Side-chain swaps in a minibinder against a Gp13 family phage protein

The target is a Gp13 family phage protein from Anaerovibrio, or possibly one domain of it.

Target: MEQACKYSIVPIWANSDWFIENLVENMRQQDIDEMDKLGVKDRYKEVKESVMASDEAFAAYDSTGKVIVIYGVIDKEPGGQIWCLGSNIFNDYKKSFVCCCMEILKRWRRRYKVLWNFVSKENTLSIRWLRTYGAKFDKGYMVGSNEFWKFTIGGENNV

Starting minibinder, 64 residues: MIEGVKTVREVKKWVNKNPEYGSELHMLFYEETKRHGKTGGWKTFMKVFRKVIRIMAKKIRARQ

Predicted starting complex, target first:
């Protein structure tokens, strides 16, 4: 019997506690490491605050109800600060997610002047994802001993 | 009025003003999306979205 990588997407908000807890309990190591580098002490609180601050936020989940990824956008100068946190099963869905990600990024690029955020230089999987969507990187932003790159997608001069 | 909610941004604003419905509305989204059983493109997502808003509106009216 063939088992396709099926997933569902729902909108979420700050009191979507079950989805936030499920992601945090199963967060992929690269996102745990990145939060650690940023000095995050309480991952649940951090994710909940990101969802609360977002204009739009979504969770994808599998047929068993396990969260695959949570993502959203915050209206924060210079545009839309996009964020994405994966669970330990996200790698199985990366190819399936490409078209969905392109659709949402296309919508967000129309709404926000530029899409942006920071990513640890050591977060090579996220950087690879961002390059697929046309991100440009500005390097050398330090948090303690950890280097972060500022990425941008879109914008008039892609600065 | 939830009946006027057309976008994800608008549903979030509505939930912020009506927090007592947040968990229930979220569970309706979860259940209806699961019932459809399809991997979501935006068109499928918005179809389920509109149905959930209608269902929630009926539930609220029934309680008044």
């Amino acid at each position: 019997m063939e088992q396709a990588c099926k997933y569902s997407i729902v909108p979420i908000w700050a009191n979507s506690d079950w989805f936030i807890e499920n992601l945090v309990e199963n967060m992929r190591q690269q996102d745990i490491d990145e939060m650690d580098k940023l000095g995050v002490k309480d991952r649940y609180k951090e994710v909940k605050e990101s969802v609360m601050a977002s204009d739009e936020a979504f969770a994808a989940y599998d047929s068993t109800g396990k969260v695959i990824v949570i993502y959203g956008v915050i209206d924060k100068e210079p545009g839309g600060q996009i964020w994405c946190l994966g669970s330990n099963i996200f790698n199985d869905y990366k190819k399936s997610f490409v078209c969905c990600c392109m659709e949402i990024l296309k919508r967000w690029r129309r709404r926000y002047k530029v899409l942006w955020n920071f990513v640890s230089k050591e977060n090579t999987l996220s950087i690879r994802w961002l390059r697929t969507y046309g991100a440009k990187f500005d390097k050398g932003y330090m948090v303690g001993s950890n280097e972060f790159w500022k990425f941008t997608i879109g914008g008039e001069n892609n600065v | 009025m939830i009946e006027g909610v057309k976008t994800v941004r608008e549903v979030k604003k509505w939930v912020n003003k009506n927090p007592e419905y947040g968990s229930e509305l979220h569970m309706l989204f979860y259940e209806e999306t699961k019932r459809h059983g399809k991997t979501g493109g935006w068109k499928t997502f918005m179809k389920v979205f509109r149905k959930v808003i209608r269902i929630m509106a009926k539930k609220i009216r029934a309680r008044q």

The binder sits with three helices and a loop against the target. Helices 1 and 2 surround target W13, while helices 2 and 3 lay aromatic side chains over the target strands carrying I9 to P11 and F58. The loop between helices 2 and 3 lies beside target Y7. All structures and effects on binding here are computed, not measured. Each mutant is built on the best design so far, the working design, and compared with it.

1. The first mutant is V15→W/W42→Q. Binder V15, in helix 1, rests against target W13. W42, in helix 3, covers target F58 and R107, and its backbone hydrogen-bonds to E103. The mutant ranks far worse, with no reliable pose. Crowding at 15 or the loss of a broad ring at 42 could be responsible.

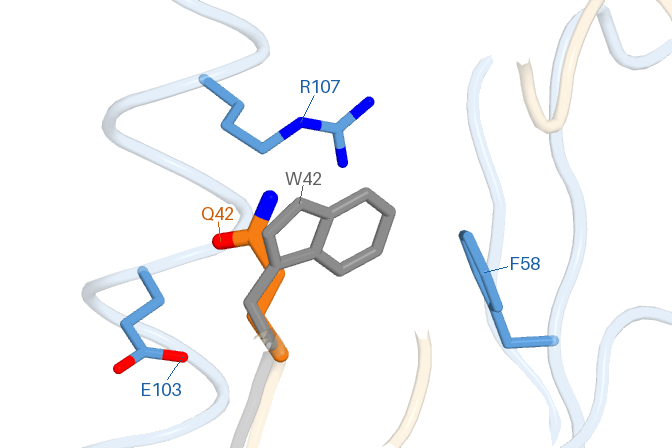
W42→Q overlaid on the earlier pose near target F58, E103 and R107, with the old side chain gray, the new one orange and target residues blue. Throughout, dashed lines are the polar contacts of just the one model drawn; the text follows the consensus of the predictions, so the two can differ.

2. V15→D/F45→M changes the same valine and a helix 3 phenylalanine that lies on target I9, V10, P11 and F58. Predicted affinity falls, and the binder's placement becomes uncertain. A charge beside target W13 may be costly, as may trading a rigid ring for a flexible chain.

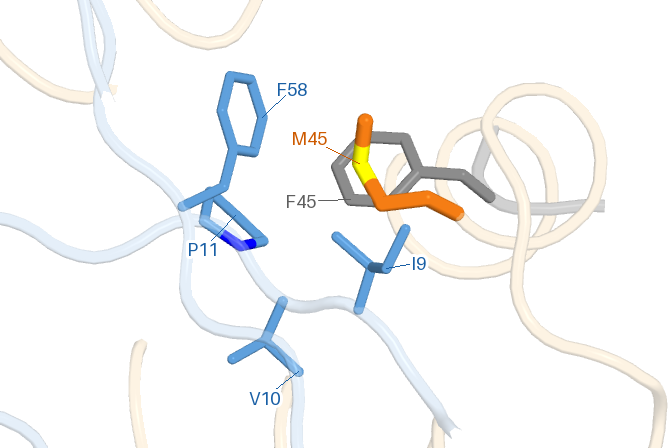
F45→M beside target I9, V10, P11 and F58.

3. V15→I/F29→W enlarges two neighbors of target W13. Binder F29, in helix 2, also touches target V10 and P11. This is a poorer predicted binder, without a dependable pose. Both swaps stay hydrophobic, so shape may be the difficulty.

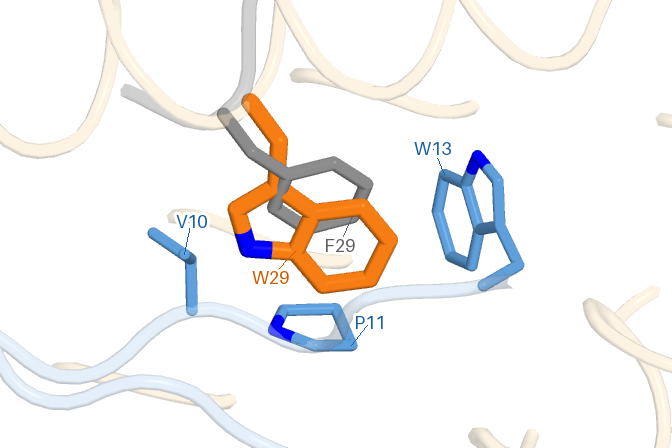
F29→W beside target V10, P11 and W13.

4. F29→G/K38→L removes that ring and replaces a loop lysine that grazes target Y7. The mutant ranks worse and cannot be placed with confidence. Glycine probably leaves a gap and weakens the helix, although the two swaps cannot be separated.

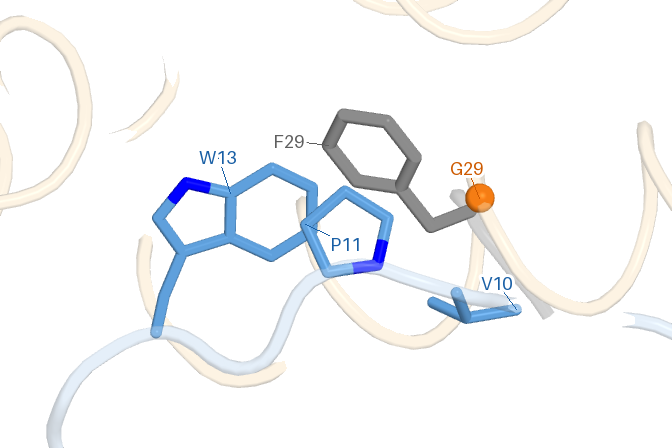
F29→G next to target V10, P11 and W13.

5. P19→K/Y30→E alters helix 2, where P19 brushes target N15, and Y30 lies against target F19 and Y61 with a backbone hydrogen bond to the latter. Predicted affinity falls sharply and no clear pose emerges. Glutamate is plausibly a poor partner for an aromatic patch.

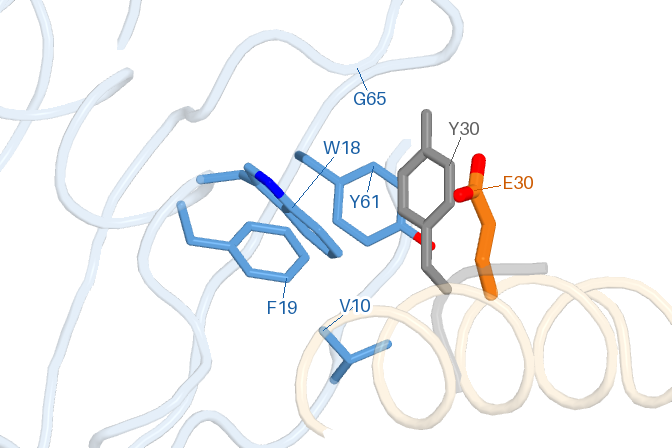
Y30→E near target V10, W18, F19, Y61 and G65.

6. G22→L/Y30→N replaces the same tyrosine and a helix 2 glycine whose backbone hydrogen-bonds to target W13. The pair is predicted to impair binding severely, leaving the pose unresolved. Leucine may obstruct the close approach to W13, and asparagine offers little nonpolar surface.

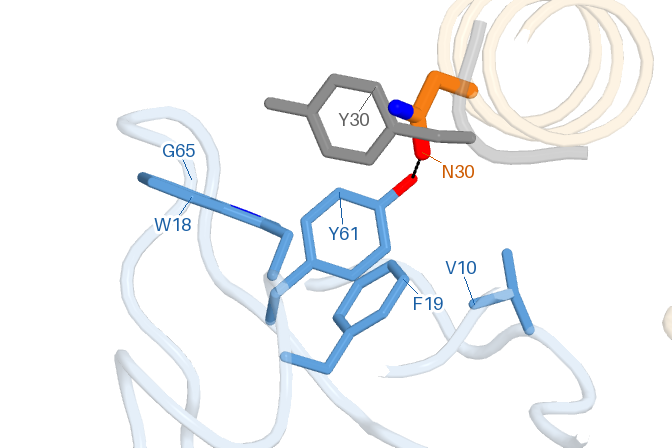
Y30→N near target V10, W18, F19, Y61 and G65.

7. In K12→E/F45→W, the helix 1 lysine starts out hydrogen-bonded to the backbone of target M52 and S54, and F45 sits over the target strands. The result is a much poorer predicted binder with no trustworthy pose. Glutamate cannot donate hydrogen bonds to backbone carbonyls, and tryptophan may be too large for the space.

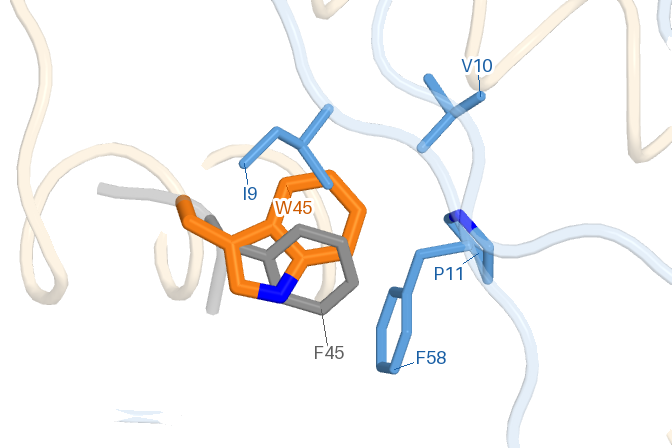
F45→W overlaid on the earlier pose, with target I9, V10, P11 and F58.

8. R9→W/V15→T changes helix 1. Binder R9 forms a salt bridge with target D55 while lying against the like-charged R111, and V15 touches target W13. The mutant ranks worse, and its position is uncertain. Losing the salt bridge or placing a hydroxyl by W13 may outweigh any relief from repulsion.

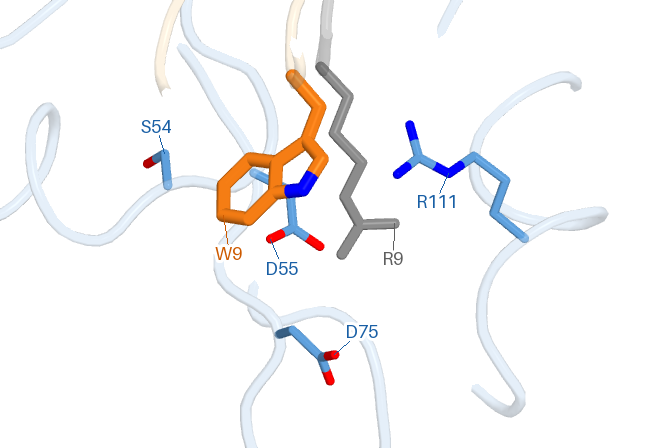
R9→W near target S54, D55, D75 and R111.

9. Y30→H/G37→V replaces the tyrosine on target F19 and Y61, and a loop glycine that just reaches target K6. Predicted affinity falls, with no convincing pose. Histidine is smaller and more polar than tyrosine, and valine may resist a turn that glycine allows. The working design is still the starting sequence.

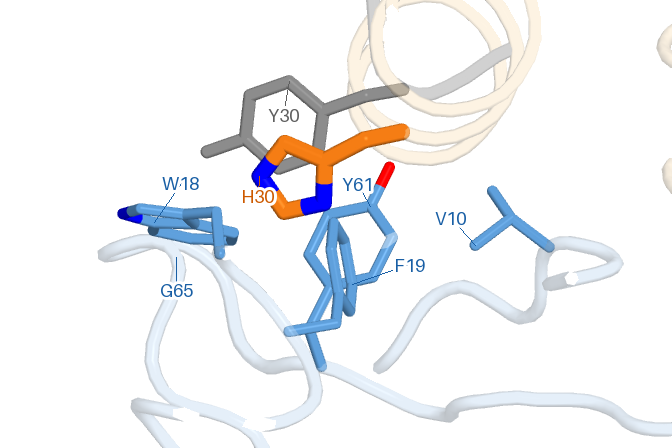
Y30→H overlaid on the earlier pose, with target V10, W18, F19, Y61 and G65.

10. V15→I/K38→P lengthens the side chain against target W13 and replaces the loop lysine at the edge of target Y7. This mutant ranks far better and becomes the working design. I15 still meets W13, and P38 only skims target K6, Y7 and S8. However, the backbones of binder T39 and G40 gain hydrogen bonds to target S8 and Y7, respectively. Binder Y30 loses its hydrogen bond, and T33 and T39 lose some packing. Proline restricts the backbone and may hold the loop ready for pairing, though isoleucine could also contribute.

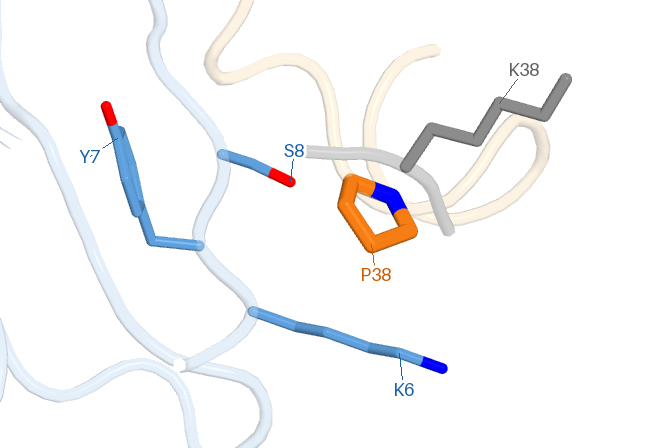
K38→P beside target K6, Y7 and S8.

11. S23→T/P38→K changes a helix 2 serine that grazes target N15 and returns the lightly touching loop proline to lysine. Predicted affinity drops steeply. T23 and K38 remain marginal contacts, but binder T39 loses its hydrogen bonds to target Y7, S8 and I9. A new bond from binder H26 to the backbone of target P11 does not compensate. Since I15 is still present, this supports the idea that proline organizes the loop.

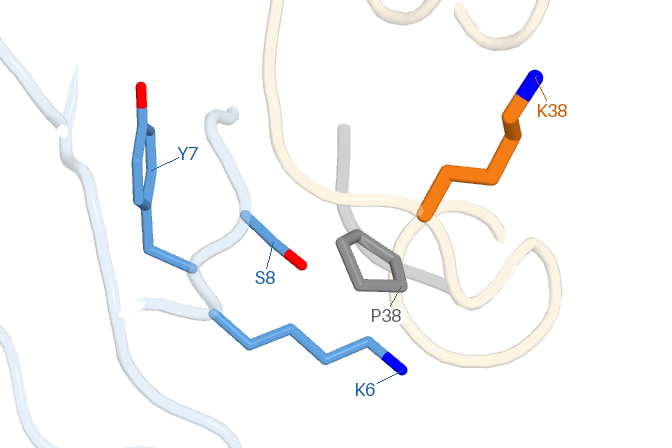
P38→K beside target K6, Y7 and S8.

12. H26→L/K58→R pairs swaps in helices 2 and 3. Binder H26 touches target W13, S16 and F19 and hydrogen-bonds to S16, whereas K58 has no lasting target contact. The mutant is a better predicted binder, and both swaps are kept. L26 meets the same residues without the hydrogen bond, and R58 also makes no steady contact. Leucine may suit the flanking aromatic rings, but its effect is not isolated.

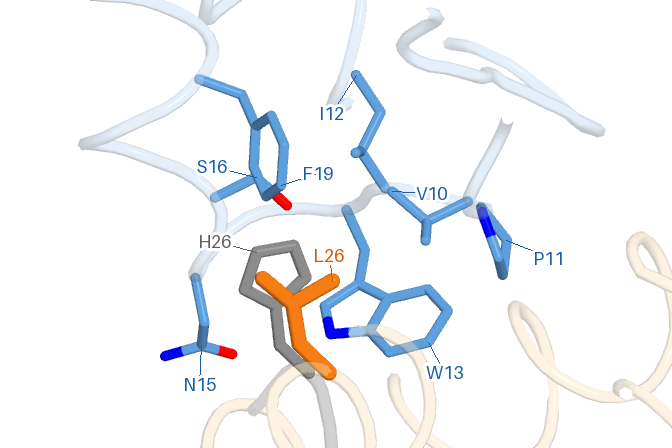
H26→L among target V10, P11, I12, W13, N15, S16 and F19.

13. V8→T/P38→G replaces a helix 1 valine lying on target P11, E56 and F58, and the loop proline, which now rests on target C5. The mutant ranks worse. T8 hydrogen-bonds to E56 but no longer packs against P11, G38 loses the C5 contact, and binder Y30 leaves target F19. A more flexible loop or a more polar position 8 could explain the decline.

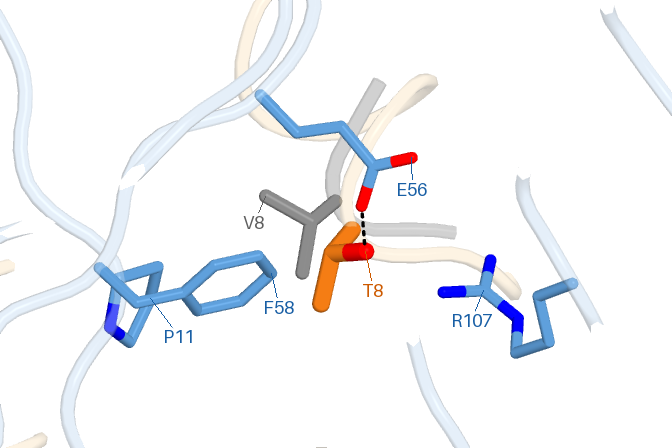
V8→T near target P11, E56, F58 and R107.

14. I15→V/G41→S restores valine against target W13 and changes a loop glycine that brushes target C5. Predicted affinity rises, and this becomes the working design. Both positions keep their contacts, while binder V8 loses its packing on target P11, so the contacts do not explain the gain. Isoleucine at 15 is evidently dispensable.

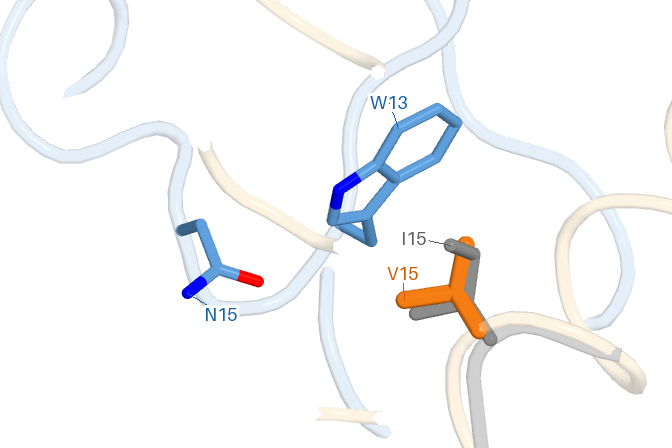
I15→V beside target W13 and N15.

15. R9→Q/Y30→A shortens two side chains. Binder R9 now forms salt bridges with target D55 and E56 and a hydrogen bond with Y112, while Y30 lies on target F19 and Y61. The swaps are predicted to impair binding. Q9 hydrogen-bonds to target R111 but cannot form salt bridges, and A30 has no stable contact. Binder V11 and K12 also lose their packing on target W13. Both charge pairing and aromatic coverage may matter.

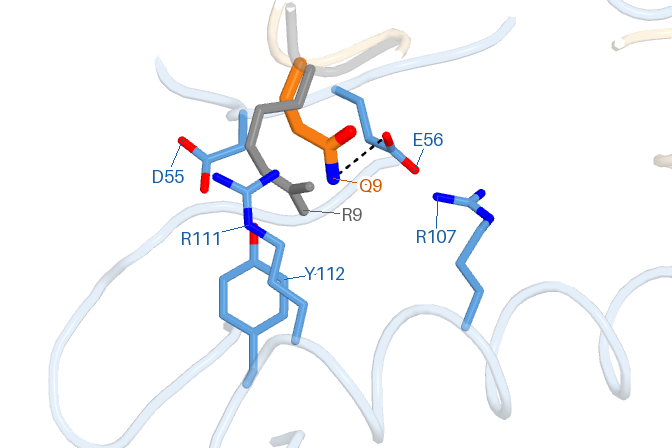
R9→Q near target D55, E56, R107, R111 and Y112.

16. K12→R/L26→S changes two residues touching target W13. Binder K12 also bonds to the backbone of target V51, M52 and S54, and L26 meets target S16 and F19. The ranking is essentially unchanged, and neither swap is kept. R12 extends its backbone bonding to target I12 and D55. S26 hydrogen-bonds to S16 but leaves F19, and the binder loop loses bonds to target Y7 and S8. Gains and losses may cancel.

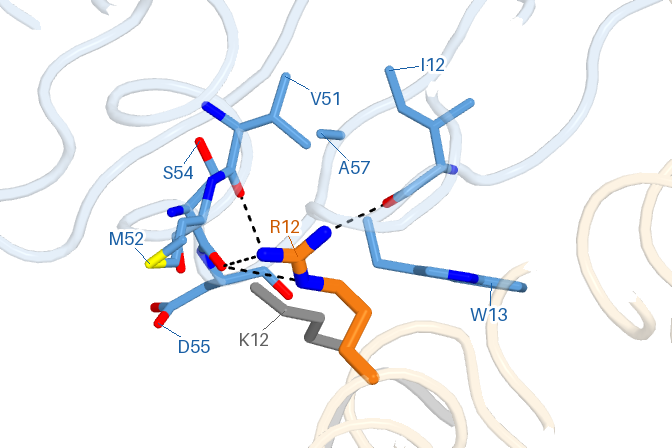
K12→R among target I12, W13, V51, M52, S54, D55 and A57.

17. W42→E/F45→V replaces the helix 3 rings, W42 on target F58 and R107, and F45 on target I9 to P11 and F58. The mutant ranks far worse. E42 forms a salt bridge with R107 and a backbone bond to target E103, but V45 reaches only I9, and neither covers F58. Binder T39 also loses bonds to target S8 and I9. The new polar contacts apparently cannot make up for the lost packing.

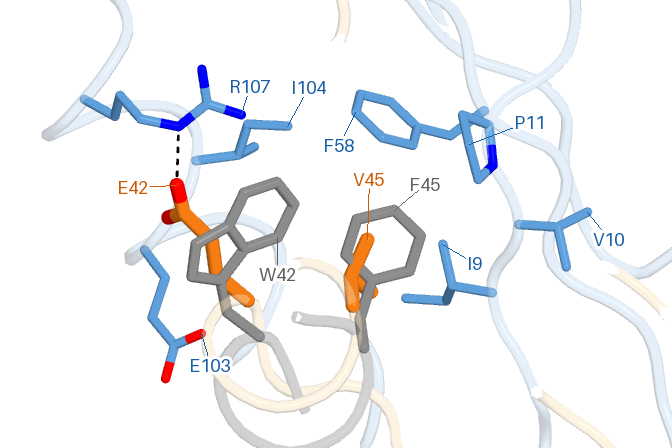
W42→E/F45→V near target I9, V10, P11, F58, E103, I104 and R107.

The best design overall is mutant 14, which differs from the start by H26→L/K38→P/G41→S/K58→R. It ranks far better than the start and has a confidently predicted interface.

Final design: MIEGVKTVREVKKWVNKNPEYGSELLMLFYEETKRHGPTGSWKTFMKVFRKVIRIMARKIRARQ

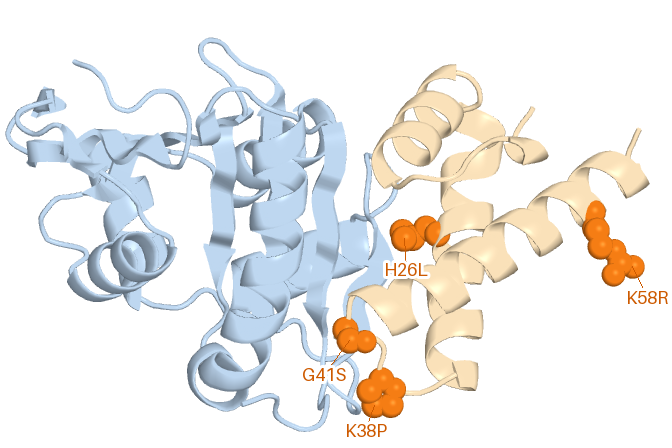
The final complex, with the target pale blue, the binder pale orange and side chains that differ from the start as orange spheres.

Against this target, the predictions favor a nonpolar cradle for target W13, made by binder V11, V15, L25, L26 and F29, with G22 leaving room for a close approach. They favor aromatic side chains at binder 29, 42 and 45 over the target strands, and tyrosine at 30 against target F19 and Y61. Proline at binder 38 appears to help T39 and G40 bond along target Y7 to I9. Binder 9 suits arginine, facing target D55 and E56, and binder 12 suits lysine or perhaps arginine, facing the backbone of target V51, M52 and S54.

Because every mutant carries paired swaps, advice on single positions is an inference. The predictions discourage shrinking the aromatic side chains or making them polar, enlarging F29 or F45 to tryptophan, putting bulk or charge at 15, reversing the charge at 12, and loosening the loop at 38.